Client: The target is a DUF1508 domain-containing protein from Mycobacteroides: MSKAKPVPGTVEAFPRKDNDGFAWKWTSPKGNEHFNYGPYPTKAAAAAAGRKFARNFTAKPTHTPPEPEDE

The starting minibinder is: SMKKKLIIKILSRLKKIAKKLGLKEIADMIQSAKNFVKDADSDDDAKYTAILMLDPILEKISLDLAKGKNVKAAKKIQKAAKKAKKEVKKL

Co-folded model of the target and the binder:
């Protein structure tokens, strides 16, 4: 059973100029836009990368746990 | 917030480098990162936001290098972006 988690905001994949692959844009719920111009080989690959980024951004901490950079 | 202001300055300097090198797409991505940092809810949120958003910028640079696109400029901005990420991590 496969279940895509909903992501906040909107992910849009679009072709780059000169048939040079695909890019994505994520518009956050606050209205900020983030782009990755790739190029990605397909529109589906670009859209998937954008959704992955949106999930990672949404899941990031908003206040500090202890930073794990000490080794 | 002092840490947020420092992060924005680091990203502004990185954007200026990208623009001077003619790397318009990378400069746009850095501006996007600045906008997200400005809208962060705290200094810690700003730090995590900047680190997270520098990763796709470094990925884009790596894709350009792999395609042989703007190699000289891409190597320069790659070095600057890695340095910026290190600077942010130290805050």

Consultant: Every structure here, and every gain, loss or lack of change in binding, is computed rather than measured.

Client: In binder helix 2, D28 rests against target Y37. Is the D28K mutant a better binder than the start?

Consultant: Yes, it's predicted to be better, so it becomes the reference, the design that further swaps build on. Lysine still lies against target Y37, so the contacts don't explain the gain.

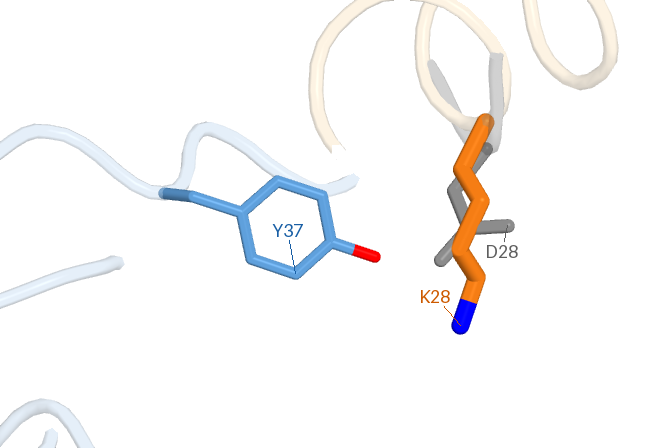
D28K beside target Y37, with the old side chain gray, the new one orange and target residues blue. Here and below, any dashes link polar atoms that lie close in one sampled model; the text follows the consensus of the predictions, so the two can differ.

Client: Binder M29 lies across target F35, N36 and Y37. Is M29V likely to reinforce the interaction?

Consultant: No, it's expected to undermine it, so M29 stays. Valine retains only target Y37, and binder S32 stops leaning on target H34. The short, branched side chain probably cannot span this stretch as methionine does.

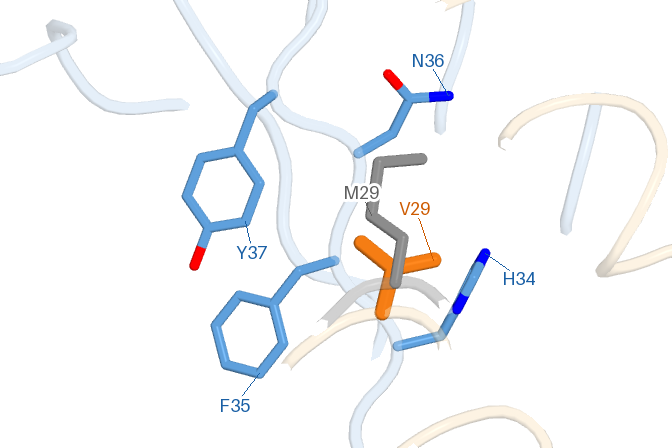
M29V with target H34, F35, N36 and Y37.

Client: In binder helix 3, T49 touches target F57. How do you rate T49S?

Consultant: Neutral, by the prediction, and the reference keeps threonine. Serine still reaches target F57, suggesting that threonine's extra methyl group contributes little.

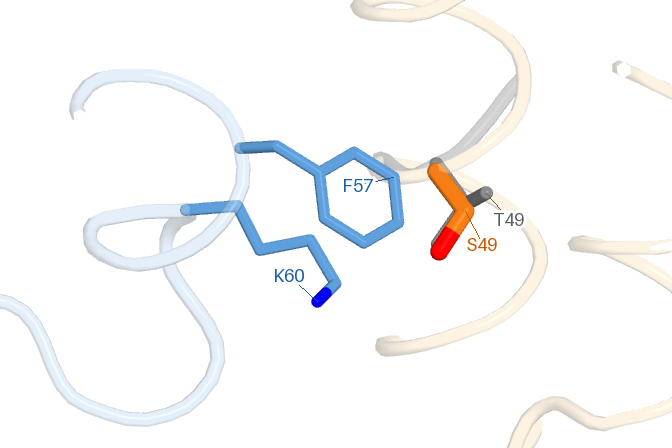
T49S near target F57 and K60.

Client: Binder D45 forms a salt bridge with target K60 and touches target T62. Does D45E give a stronger binder, a weaker one or no change?

Consultant: A far weaker one, as modelled, so D45 stays. The mutant has no reliable placement on the target. The charge is unchanged, so perhaps the extra methylene sets the carboxylate too far out.

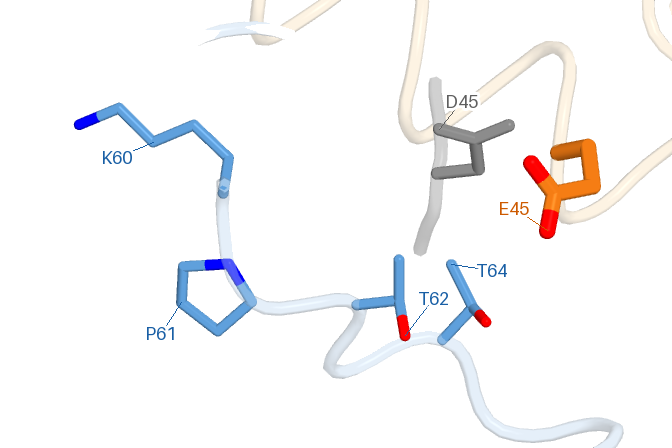
D45E with target K60, P61, T62 and T64.

Client: Binder L63 sits against the target loop at G38, P39 and Y40. Is the L63H version better than the reference?

Consultant: No, it's predicted to be poorer and is set aside. Histidine only grazes target G38 and P39, the binder shifts, and binder S32 loses its hydrogen bond to target H34. A flat, polar ring probably fits this loop less well than leucine.

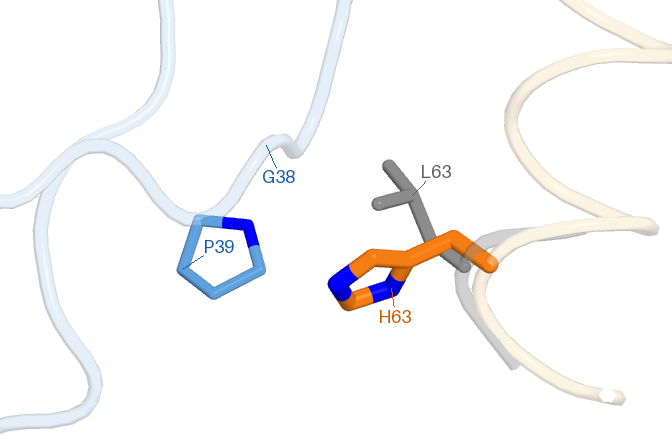
L63H by target G38 and P39, with the old binder laid onto the new pose.

Client: Binder D39 makes a salt bridge and a backbone hydrogen bond with target K30, plus a hydrogen bond to target N32. Would D39N reinforce binding?

Consultant: No, the prediction has binding undermined, so D39 remains. Only the backbone bond survives. A neutral amide cannot form the salt bridge, which suggests that the charge matters here.

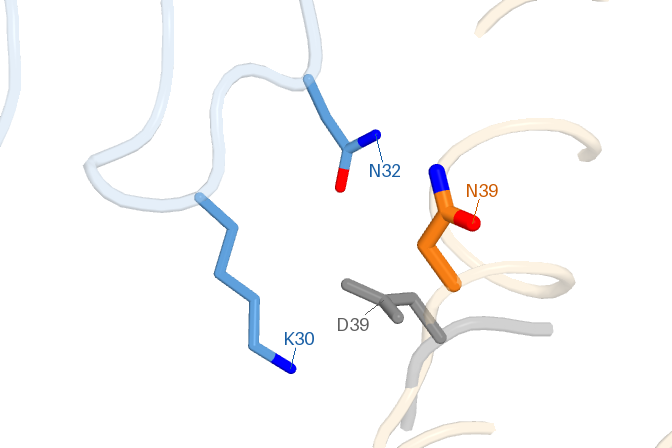
D39N with target K30 and N32.

Client: Binder K28 leans on target Y37. How does K28I rate?

Consultant: Harmful, in the computed comparison, so lysine stays. Isoleucine touches target F35 as well as Y37, and binder S42 gains a hydrogen bond to the backbone of target T62. These added contacts leave the decline unexplained.

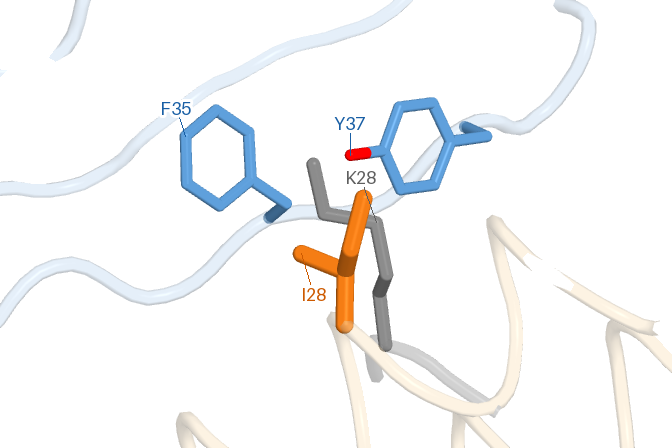
K28I beside target F35 and Y37.

Client: M29F replaces the binder methionine spanning target F35, N36 and Y37. Stronger, weaker or no change?

Consultant: Much weaker is the prediction, and the reference stands. No dependable binding arrangement emerges. Since the smaller valine also fares worse, I infer that this spot needs both reach and flexibility, and a rigid ring may be too bulky.

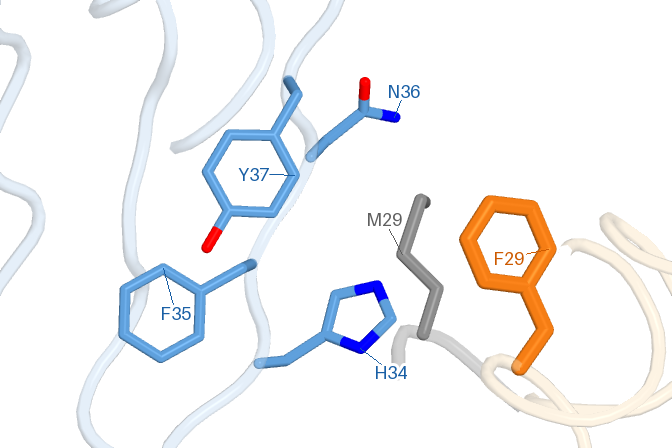
M29F with target H34, F35, N36 and Y37.

Client: Binder P56, in helix 3, touches target F53 and hydrogen-bonds through its backbone to target N36. Does P56N make a better binder?

Consultant: Yes, it's predicted to be far better and becomes the reference, carrying D28K along. Asparagine keeps those contacts, nestles against target W24 and N36, and adds side-chain hydrogen bonds to target H34 and N36. Binder Y48 gains a bond to the backbone of target N56, though binder D39 loses its hydrogen bonds. The amide probably supplies polar partners that proline cannot, and removing proline may also relax the helix.

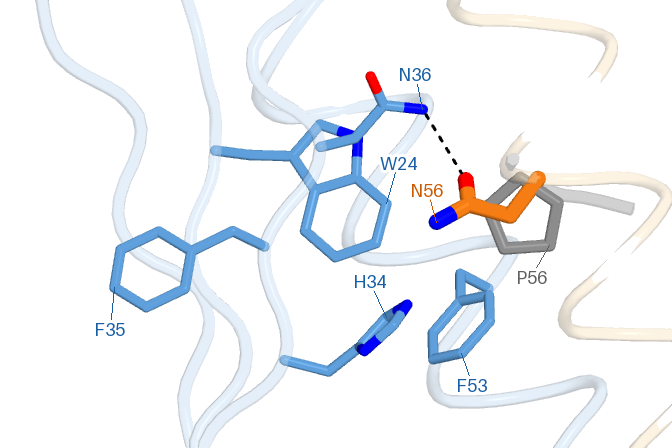
P56N among target W24, H34, F35, N36 and F53.

Client: Besides that backbone bond, binder Y48 rests on target N56, K60 and P61. Is Y48R likely to reinforce the interaction?

Consultant: No, it's expected to leave it as is, so tyrosine stays. Arginine hydrogen-bonds to the backbone of target N56 and F57 but gives up the ring's packing, plausibly an even trade.

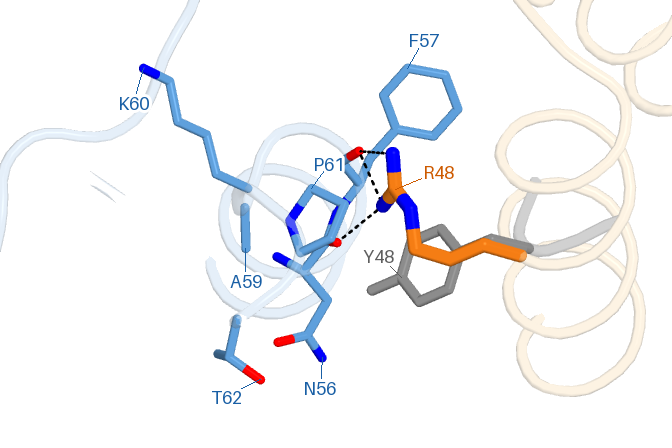
Y48R near target N56, F57, K60 and P61.

Client: How would you rate Y48W, at that same tyrosine against target N56, K60 and P61?

Consultant: Most likely neutral, as modelled, and it isn't kept. Tryptophan covers target K60 and P61 without the hydrogen bond, while binder D45 gains a salt bridge to target K60. This position seems to accept either packing or polar contacts.

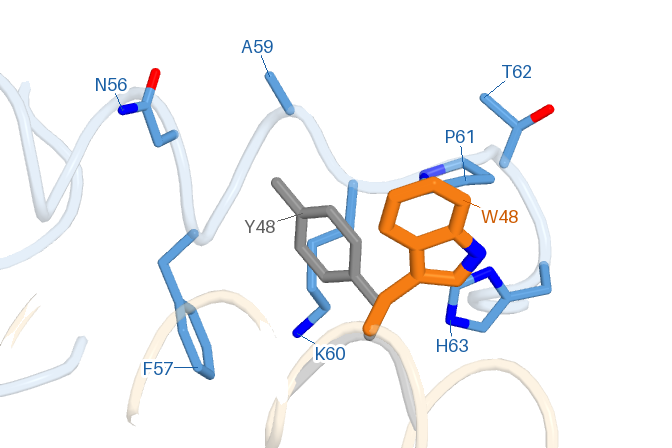
Y48W near target N56, K60, P61 and H63.

Client: L63K replaces the binder leucine on target G38, P39 and Y40. Is that stronger, weaker or unchanged?

Consultant: Far weaker, by the prediction, so leucine remains. The mutant cannot be placed with confidence. A likely cause is the cost of pressing a charge against a loop segment with no acidic side chain to receive it.

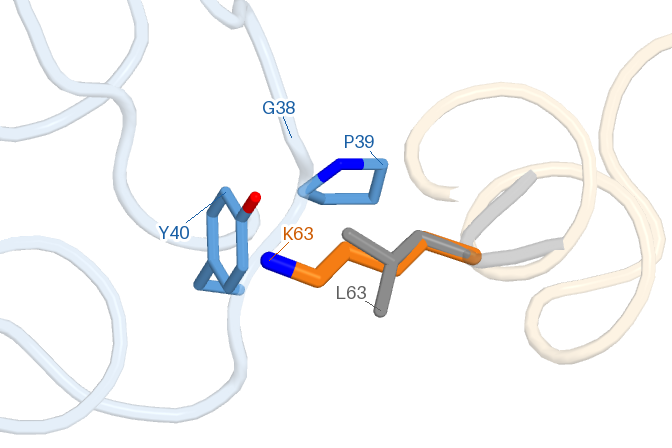
L63K by target G38, P39 and Y40, with the mutant laid onto the earlier design's pose.

Client: Binder E25, in helix 2, forms a salt bridge with target R16 and touches target Y37. Is the E25F version better than the reference?

Consultant: Yes, it's computed to be better, and joins D28K and P56N in the new reference. Phenylalanine gives up the salt bridge and lies against target Y37, where an aromatic partner may suit better. Changes elsewhere may contribute: binder K69 pairs with target D20 and binder N56 bonds to the backbone of target F35, while binder S32 loses its hydrogen bonds and binder K28 leaves target Y37.

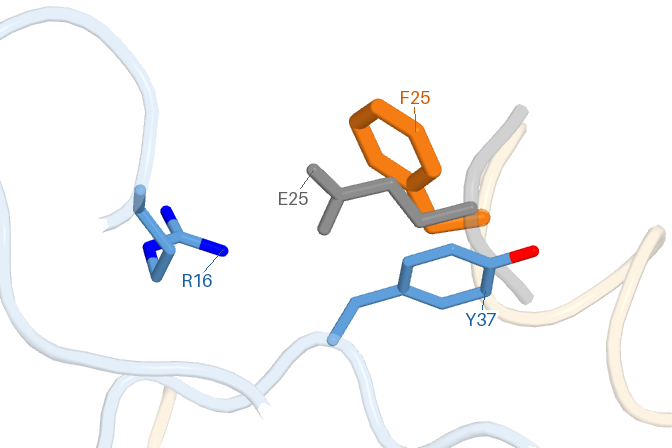
E25F with target R16 and Y37.

Client: Binder K67 makes a salt bridge with target D20 and touches target P39. Would K67N reinforce the interaction?

Consultant: No, predicted binding is about the same, so K67 stays. Asparagine still touches target P39 and hydrogen-bonds to its backbone, which may offset the lost salt bridge.

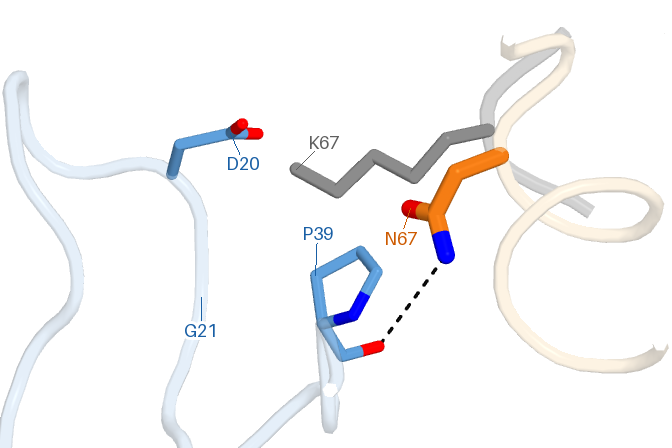
K67N near target D20, G21 and P39.

Client: Binder N56 contacts target W24, N36 and F53, with hydrogen bonds to target N36 and the F35 backbone. What's your rating of N56Q?

Consultant: Very harmful, according to the prediction, so asparagine stays. Glutamine bonds to target H34 and N36 and still touches F53, but loses W24 and the F35 backbone bond. Binder M29 also comes off target N36 and Y37. The same amide on a longer arm probably overshoots a tight site.

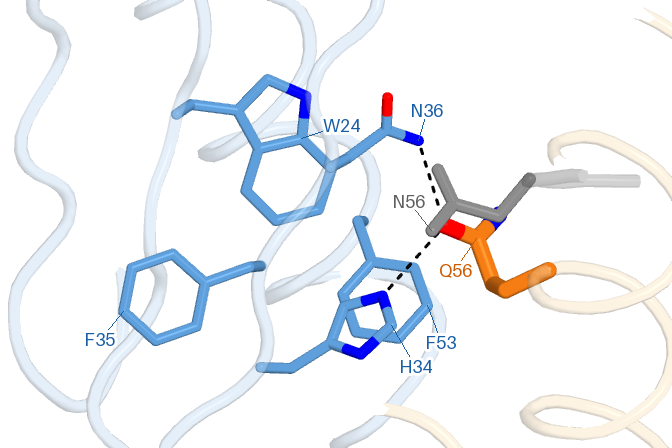
N56Q among target W24, H34, F35, N36 and F53.

Client: Binder E59, in helix 3, lies against target Y40 and hydrogen-bonds to it. Where does E59Y fall: stronger, weaker or no change?

Consultant: Far weaker, as computed, and it's dropped. Tyrosine finds no lasting contact, the binder shifts, and binder D45 loses target K60. The large ring probably cannot reproduce the way glutamate meets target Y40.

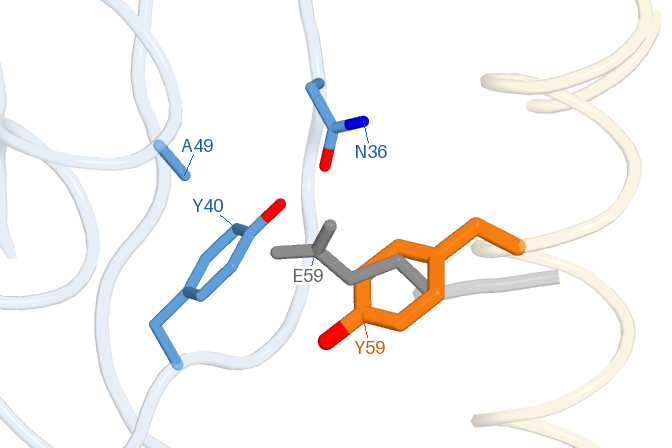
E59Y with target N36, Y40 and A49.

Client: Binder L63 still rests on target G38, P39 and Y40. Is the L63M mutant a better binder?

Consultant: No, it's predicted to be much poorer, so the reference holds. Methionine touches the same residues, while binder M29 trades target Y37 for F35. That hardly explains so large a drop, though alongside histidine and lysine it suggests that leucine's branched, nonpolar shape matters.

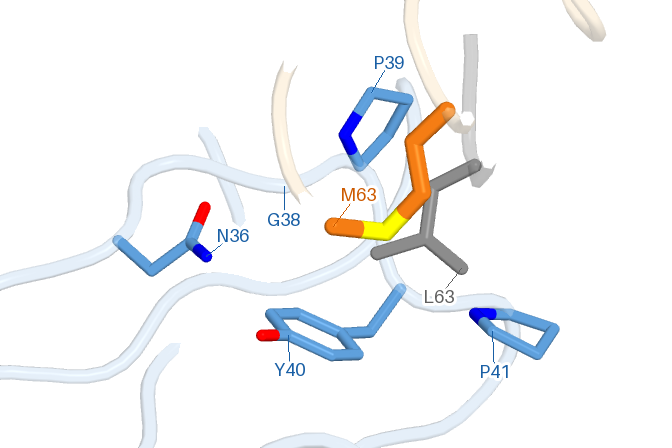
L63M near target G38, P39, Y40 and P41.

Client: Which design is best overall?

Consultant: The one carrying E25F, D28K and P56N, predicted to bind far better than the start, with a confidently modelled interface: SMKKKLIIKILSRLKKIAKKLGLKFIAKMIQSAKNFVKDADSDDDAKYTAILMLDNILEKISLDLAKGKNVKAAKKIQKAAKKAKKEVKKL

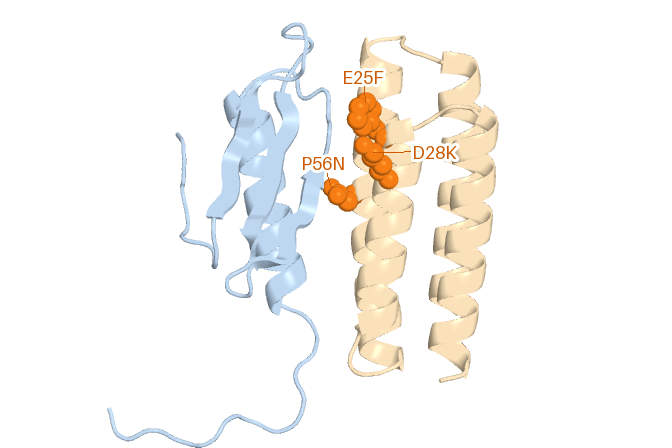
The final complex, with the target pale blue, the binder pale orange and the side chains changed by E25F, D28K and P56N as orange spheres.

Client: What does this target want from a binder?

Consultant: The predictions favor a close fit along the target's strand and loop from F35 to Y40. The largest gain comes from asparagine at binder position 56, hydrogen-bonding to that strand beside target W24 and F53. Around it, they favor phenylalanine at binder 25 against target Y37, flexible methionine at 29, glutamate at 59 for target Y40, and leucine at 63 on the loop.

They also prefer aspartate at binder 45, facing target K60. Aspartate at binder 39 and lysine at 28 beat the alternatives tried, although neither keeps a steady contact in the final complex. Binder L52 and M53 cover target F53 and F57, but no swap tests them. Binder positions 48, 49 and 67 tolerate the swaps tried.

The predictions argue against lengthening binder 45 or 56, neutralizing 39, putting valine at 29, placing an aromatic ring at 29 or 59, or replacing leucine at 63. At the sensitive positions, similar chemistry is not enough: side-chain length and shape appear to matter too.